Walking a nanobody through mutations against an HTH marR-type domain protein

The target is an HTH marR-type domain-containing protein from Secundilactobacillus collinoides.

Target sequence: MDISRLIRNLNIVVRTLKRQINGPMNKLGLNDSNYYMVLRVYDQPGITQEELSMDMKRERSLVTKSVNKLIKSNWIKVKNDDTDKRVLHLYPTELAREHHTELMGILRDNNETGLEMLTSTEKTMFLQLLQKITDAMDDRP

Starting nanobody, the first parent sequence: DVQLQASGGGSVQAGGSLRLSCVASQNLDGFFHFGWYRQVPGSQRERVALIIDDLGSYAGSVEGRFTISRDNAKNSIYLQMNNLKPEDSAVYYCRAERFGSYWGQGTQVTVSS

Computed backbone of the complex, before any changes:
């Protein structure tokens, strides 16, 4: 298999899945790039911006830009650390709490239709293989 | 607030069995998948087993001897370890995945010759 064709096909899948989730997320003022951050902060209130960047494996400047947009749209609120002003702690807002069930529903619906050309067994196998690959590429668990 | 509590480690003779348990602070259906990992001092943490929905998969070194399972009613993930070998000695960690990775505290497994 040509690696260039593999990369192209993976990009098509990713682009298509992102487009599908953007539809409903955009109605809430979110998108495929930042909805995950809202949910991650909801799961761990007080997570630092540095921890969020490491967990998402994204450049700090991109995470900062996304966090600033989420603060402006009132999805996340921030507090400086009491002892180190460079450390930012992130918390869910009332907006995030009010819409949490809706956000999870959008993800559930997207999971059911995003790869509908695959059978349930094929989806599970695909996810198992993808996790095996990503675990091997990640230096740390 | 997601928390995982692993337990069930201990000392056992080669050929013996142990069952590890991992209790989540939340319903399991909200997570994407769960796994068991192990680490020997000085080595990287390695995946031992992964469960997505009800399908388990295993590292080659433990396949046929270990079984991962879930009990939604008890918010628990299990690792049944049979025919244990000295090379299975390690600290075992459970992992849950949902918008990030959540790790339990390790539980020590020691298998004597």
């Amino acid at each position: 298999m040509d690696i260039s064709r593999l990369i192209r096909n993976l990009n098509i899948v990713v682009r298509t899945l992102k487009r599908q989730i953007n539809g409903p997320m955009n109605k809430l003022g979110l998108n495929d790039s930042n909805y995950y951050m809202v949910l991650r902060v909801y799961d761990q209130p007080g997570i630092t911006q540095e921890e969020l960047s490491m967990d998402m494996k994204r450049e700090r400047s991109l995470v900062t830009k996304s966090v600033n947009k989420l603060i402006k749209s009132n999805w996340i609120k921030v507090k400086n650390d009491d002892t180190d002003k460079r450390v930012l702690h992130l918390y869910p807002t009332e907006l995030a709490r009010e819409h949490h069930t809706e956000l999870m529903g959008i993800l559930r619906d997207n999971n059911e239709t995003g790869l509908e050309m695959l059978t349930s067994t094929e989806k599970t196998m695909f996810l198992q293989l993808l996790q095996k690959i990503t675990d091997a590429m990640d230096d740390r668990p | 607030d997601v928390q995982l509590q692993a337990s069930g480690g201990g000392s056992v003779q080669a050929g013996g069995s142990l069952r590890l348990s991992c209790v989540a602070s939340q319903n399991l259906d909200g997570f994407f998948h769960f796994g068991w990992y192990r680490q020997v001092p000085g080595s990287q943490r390695e995946r031992v087993a992964l469960i997505i929905d009800d399908l388990g998969s295993y590292a080659g070194s433990v396949e046929g001897r270990f079984t991962i399972s879930r009990d939604n009613a008890k918010n628990s993930i299990y690792l049944q370890m049979n025919n244990l070998k000295p090379e299975d000695s390690a600290v075992y960690y459970c992992r849950a995945e949902r918008f990030g990775s959540y790790w339990g505290q390790g539980t020590q497994v020691t298998v004597s010759s």

Every structure and every binding outcome below is computed, and no laboratory measurement stands behind any of them. Residues are numbered sequentially along each chain.

The first variant carries I52S and L55T, both in the binder's CDR2. In the parent sequence, I52 lies against the target's T124, L127 and Q128, while L55 touches T124 and makes a backbone hydrogen bond to Q128. Binding was evaluated for this pair, which is predicted to hurt it badly, so the parent sequence stays. S52 keeps only T124, while T55 holds both of its contacts. The likely reason is that serine is too small and polar to replace isoleucine's greasy contact with L127.

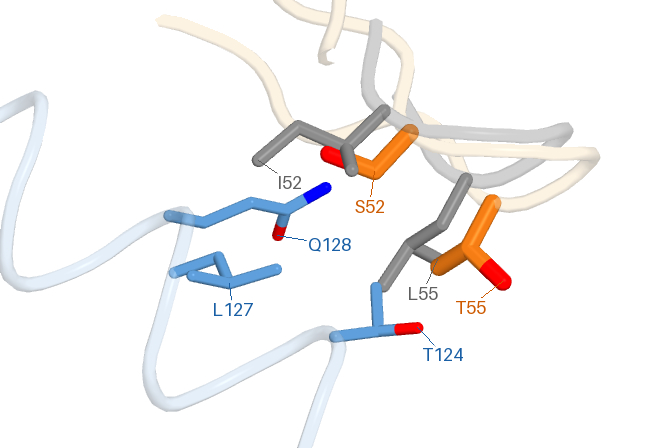
Close-up of I52S and L55T near target residues T124, L127 and Q128, with the old side chains gray, the new ones orange and the target's residues blue. The close-ups each come from a single predicted structure, whose polar contacts are dashed; the description keeps to bonds found in a majority of the models.

Next come L55H in CDR2 and E97T in CDR3. L55 has the contacts just described, and E97 makes only a slight contact with the target's Y36. The L55H, E97T variant binds the target worse, by prediction, and is not carried forward. H55 keeps both of leucine's contacts, T97 has no lasting one, and the backbone of F99 loses its hydrogen bond to the target's R40. That loss may matter, but the two mutations cannot be told apart here.

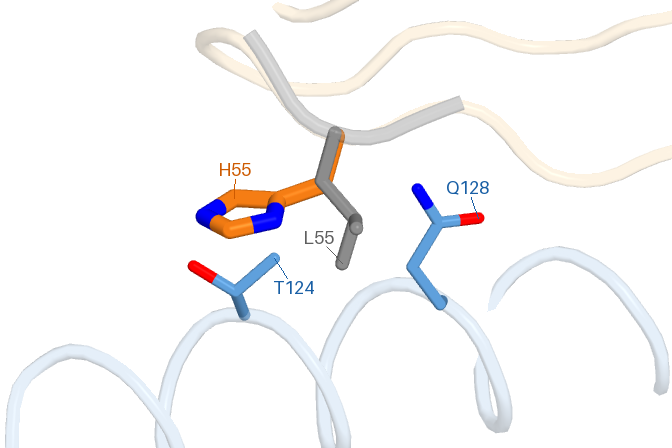
Close-up of L55H beside target residues T124 and Q128.

L55S now changes that CDR2 position alone, replacing a large hydrophobic side chain with a small polar one. Think of L55S as a neutral mutation for predicted binding; the parent sequence remains in place. S55 no longer rests against T124, but the backbone hydrogen bond to Q128 survives. Since a backbone bond does not rely on the side chain, this may be why so large a change costs so little.

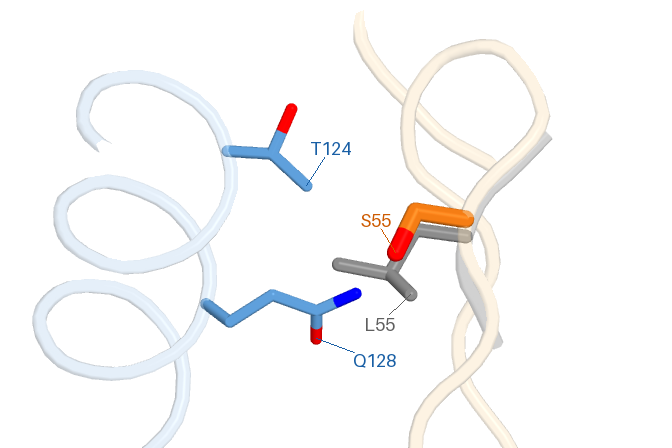
Close-up of L55S beside target residues T124 and Q128.

Three mutations follow together: I52V and S57T in CDR2, and G100N in CDR3. I52 covers T124, L127 and Q128, S57 hydrogen-bonds to Q128, and the backbone of G100 hydrogen-bonds to Y36. The variant behaves as a severely compromised binder in the predictions, and the parent sequence is kept. The model offers no trustworthy placement for it, so there are no new contacts to read and no way to say which mutation does the damage.

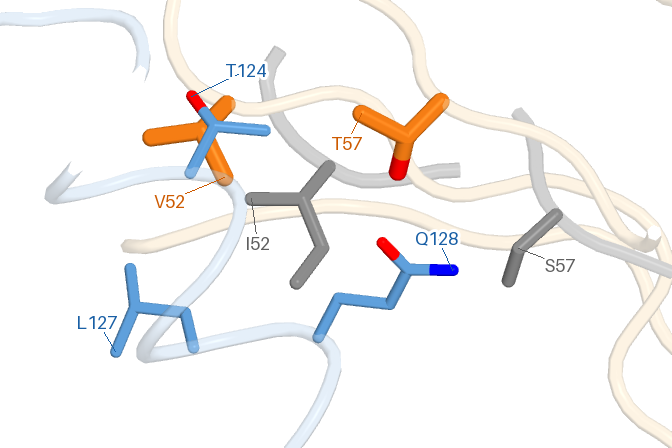
Close-up of I52V and S57T near target residues T124, L127 and Q128.

The next variant pairs H33Y in CDR1 with E97Y in CDR3. H33 rests against the target's Q131, and E97 only grazes Y36. Binding was evaluated for both together, and the prediction is that they hurt it, so neither is kept. Y33 still touches Q131 and even adds a hydrogen bond to it, but Y97 finds no lasting partner and the backbone of F99 loses its bond to Y36. A new hydrogen bond evidently does not guarantee a better prediction.

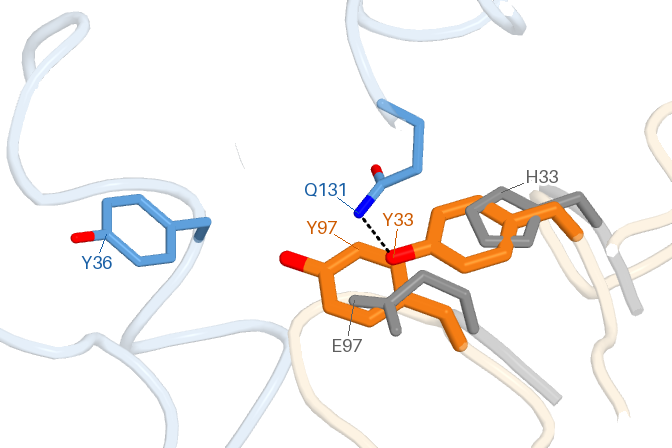
Close-up of H33Y and E97Y near target residues Y36 and Q131.

I52R and G56K in CDR2 are now combined with F99Y in CDR3. G56 has only a slight contact with Q128. F99 has many: it lies against Y36, L39, R40, M104 and L107, and its backbone hydrogen-bonds to Y36 and R40. This variant binds the target far worse, the model predicts, and the parent sequence stands. No dependable pose emerges. One plausible factor is the arginine, which brings charge to the spot where isoleucine meets L127, but the other two mutations may contribute.

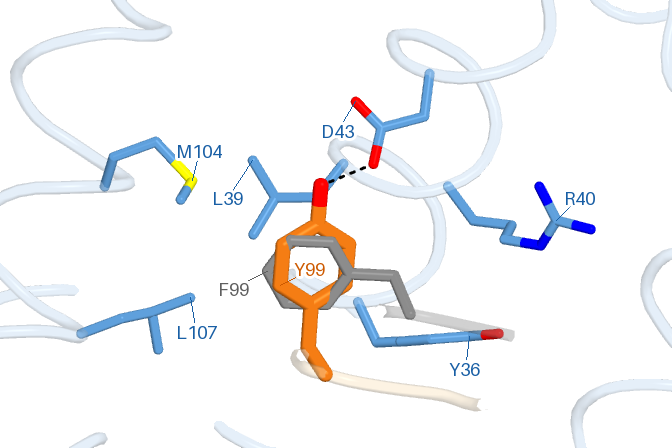
Close-up of F99Y among target residues Y36, L39, R40, D43, M104 and L107.

L55K and G56S in CDR2 join G100L in CDR3. In the parent sequence, L55 touches T124 and bonds to Q128 through its backbone, G56 barely meets Q128, and G100 offers its backbone to Y36. Think of this trio as a steep downgrade to predicted binding; it is set aside. Its pose is too uncertain to show what replaces those contacts, so the cause stays open.

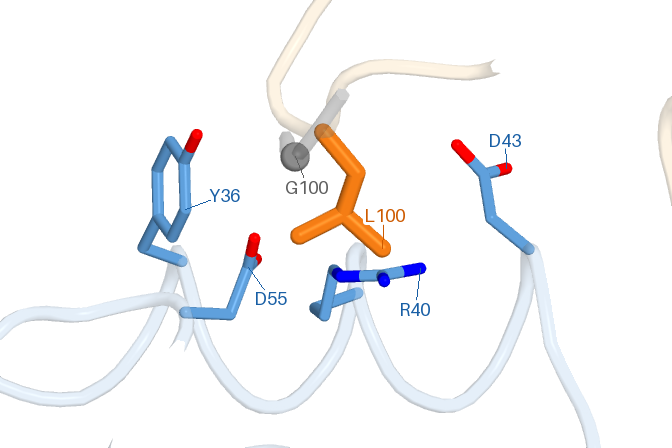
Close-up of G100L, with the variant laid onto the earlier design's pose, near target residues Y36, R40, D43 and D55.

L50P in CDR2 is tried with F99W in CDR3. L50 rests against Q128 and Q131, while F99 has its broad set of contacts around Y36, L39, R40, M104 and L107. The variant behaves as a badly compromised binder in the predictions, leaving the parent sequence unchanged. Again the model cannot place it reliably. Proline's rigidity and tryptophan's extra size are both possible causes, and nothing here separates them.

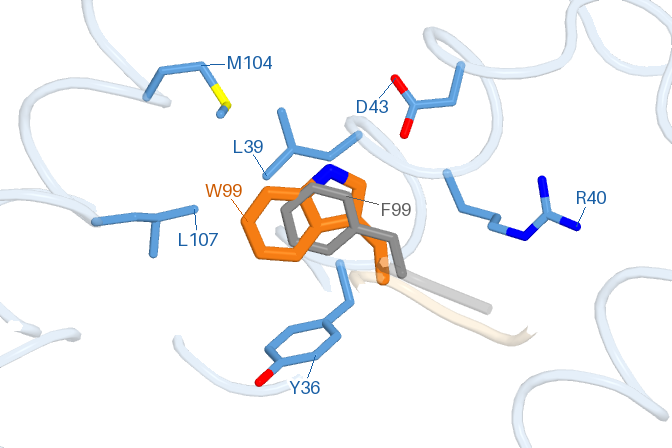
Close-up of F99W among target residues Y36, L39, R40, D43, M104 and L107.

R98H and F99M are neighbors in CDR3. R98 forms a salt bridge with the target's D43, and F99 is the many-contact residue already met. Binding was evaluated for the two together, and a large loss is predicted, so they are dropped. H98 has a hydrogen bond to D43 in place of the salt bridge. M99 reaches Y36, L39, R40 and D43 but no longer M104 or L107, and R47 loses its salt bridge with the target's D135. Weaker charge pairing and the missing aromatic ring probably both count.

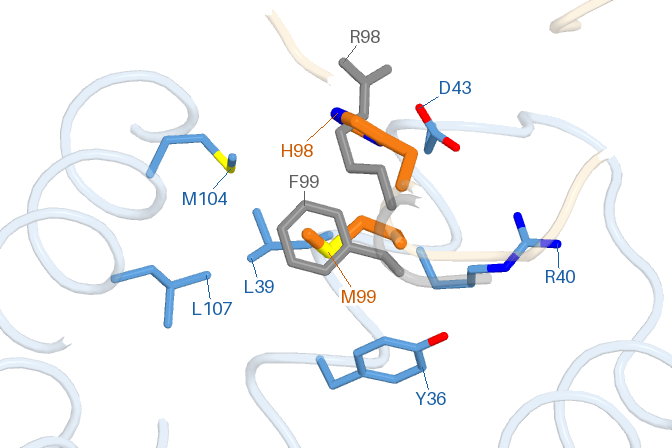
Close-up of R98H and F99M among target residues Y36, L39, R40, D43, M104 and L107.

Three CDR3 mutations come next: F99I, G100Y and Y102S. Beyond the contacts of F99 and G100, this alters Y102, which hydrogen-bonds to R40 and D43. The triple variant binds the target far worse, as predicted, and the parent sequence carries on. With no credible pose, the contacts explain nothing directly, though the variant does swap two aromatic side chains for ones without a ring.

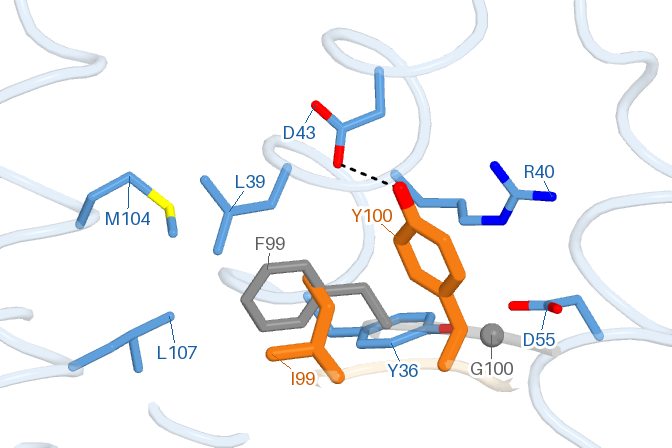
Close-up of F99I and G100Y among target residues Y36, L39, R40, D43, D55, M104 and L107.

H33F in CDR1 is paired with L50V in CDR2. H33 touches Q131, and L50 lies against Q128 and Q131. Think of the pair as an upgrade to predicted binding; it becomes the new parent sequence. F33 keeps the contact with Q131, while V50 makes a backbone hydrogen bond to Q128. Y37 and R47 now also touch D135, although S57 loses its hydrogen bond to Q128. Valine's smaller size may suit this spot, but the pair alone cannot show which mutation helps.

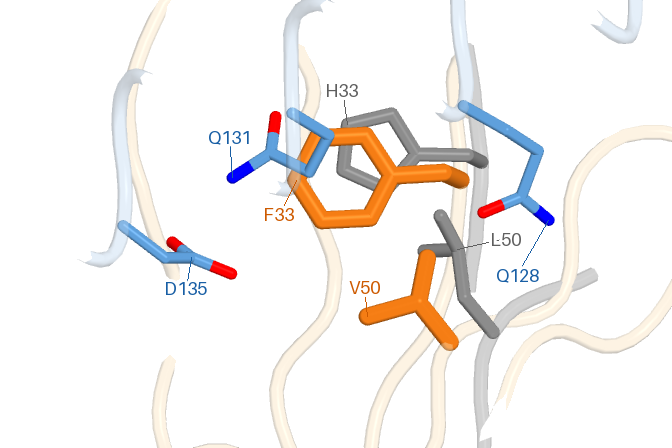
Close-up of H33F and L50V near target residues Q128, Q131 and D135.

G30Y stands alone, in CDR1. Glycine here has no lasting contact with the target. The variant behaves as an improved binder in the predictions, and G30Y joins the parent sequence. Y30 hydrogen-bonds to D43, and R98 now also rests against that residue, while Y102 gives up its own bond to D43. The likely gain is a polar, aromatic side chain where glycine had none to offer.

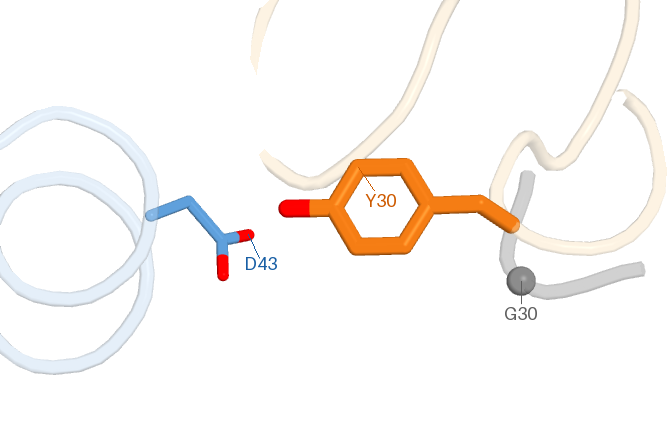
Close-up of G30Y beside target residue D43.

V50L takes CDR2 position 50 back to leucine, with nothing else changed. V50 holds Q128 through its backbone. Binding was evaluated for V50L, which is predicted to hurt it, so valine stays. L50 regains its contacts with Q128 and Q131, and S57 regains its hydrogen bond to Q128. Against that, R47 loses its hydrogen bond to Q128 and its salt bridge with D135, and ends up near K132, which has the same charge. That poorer charge pairing is a reasonable explanation.

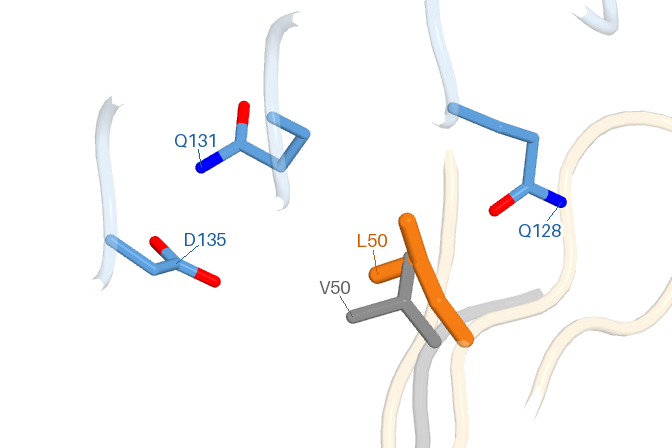
Close-up of V50L near target residues Q128, Q131 and D135.

D53N in CDR2 is combined with G100S and Y102W in CDR3. D53 hydrogen-bonds to T124, the backbone of G100 bonds to Y36, and Y102 touches and hydrogen-bonds to R40. The variant binds the target better, according to the prediction, and becomes the parent sequence. N53 keeps the bond to T124. S100 hydrogen-bonds to R40 and Q44 and touches D43, and W102 also lies against D43. R98 gains a hydrogen bond to H100, while S101 loses its backbone bond to the target's D55. Serine's polar group probably helps with R40 and Q44, but credit cannot yet be divided.

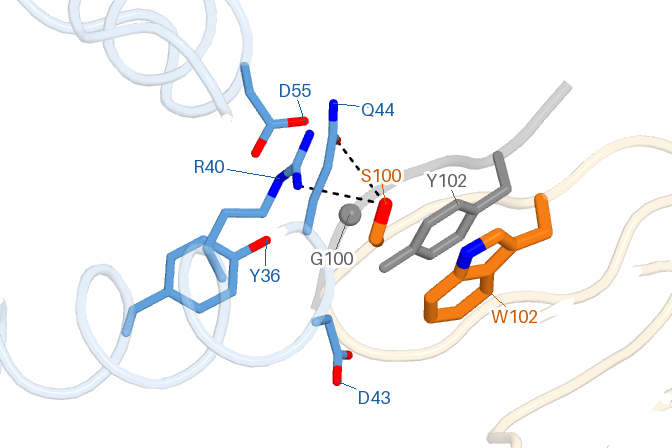
Close-up of G100S and Y102W near target residues Y36, R40, D43, Q44 and D55.

F33T, I52N and R95S span all three CDRs. F33 touches Q131, I52 covers T124, L127 and Q128, and R95 forms a salt bridge with D135. Think of this trio as a severe downgrade to predicted binding; the parent sequence holds. T33 and S95 have no lasting contact, N52 has only faint ones with T124 and Q128, and Y37 loses its contacts with D135. Losing hydrophobic surface and a charge pair together is the probable reason.

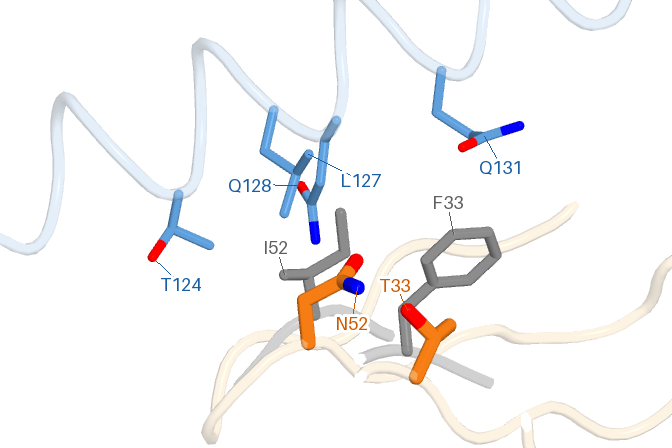
Close-up of F33T and I52N near target residues T124, L127, Q128 and Q131.

W102Y restores tyrosine at CDR3 position 102 and changes nothing else. W102 lies against D43. The variant behaves as a compromised binder in the predictions, so tryptophan stays. Y102 scarcely meets D43, and S100 loses its contact with D43 and its hydrogen bond to Q44. Tryptophan's larger ring system probably covers this spot better.

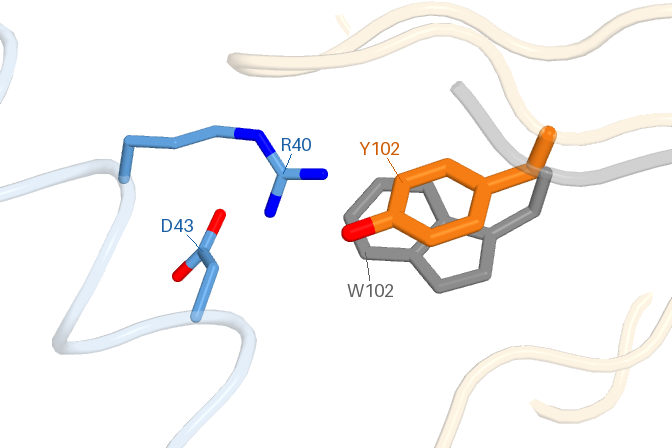
Close-up of W102Y near target residues R40 and D43.

The best design overall is therefore the variant that brought in D53N, G100S and Y102W, built on H33F, L50V and G30Y. Its predicted binding is far better than that of the starting nanobody.

Final sequence: DVQLQASGGGSVQAGGSLRLSCVASQNLDYFFFFGWYRQVPGSQRERVAVIINDLGSYAGSVEGRFTISRDNAKNSIYLQMNNLKPEDSAVYYCRAERFSSWWGQGTQVTVSS

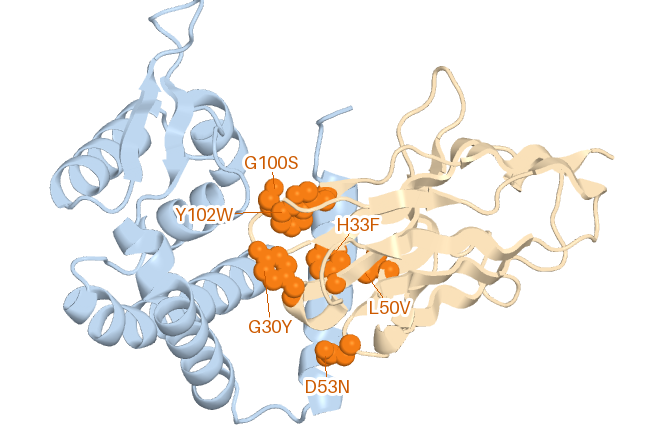
The whole final complex, with the target pale blue, the binder pale orange and the side chains that differ from the start shown as orange spheres.

What do the predictions favor against this target? The clearest lessons come from positions changed alone: tyrosine over glycine at 30, valine over leucine at 50, and tryptophan over tyrosine at 102. Position 55 is forgiving, since serine does as well as leucine there.

Other lessons carry more doubt, because the mutations came in company. At 52, isoleucine meets T124, L127 and Q128, and every variant replacing it, whether with serine, valine, arginine or asparagine, fares far worse. It seems wise to keep it. Phenylalanine at 99 looks just as valuable amid Y36, L39, M104 and L107: tyrosine, tryptophan, methionine and isoleucine all appear in variants with large predicted losses. Phenylalanine at 33 and serine at 100 belong to winning combinations, as does asparagine at 53, but none has been isolated.

The target's acidic residues D43 and D135 call for positive charge, supplied by R98 for the first and by R47 and R95 for the second. The predictions favor keeping these arginines, although 95 and 98 were changed only alongside other residues and 47 never was. What to avoid, then, is polar or charged replacements at 52, loss of the phenylalanine at 99, and anything that pulls R47 away from D135.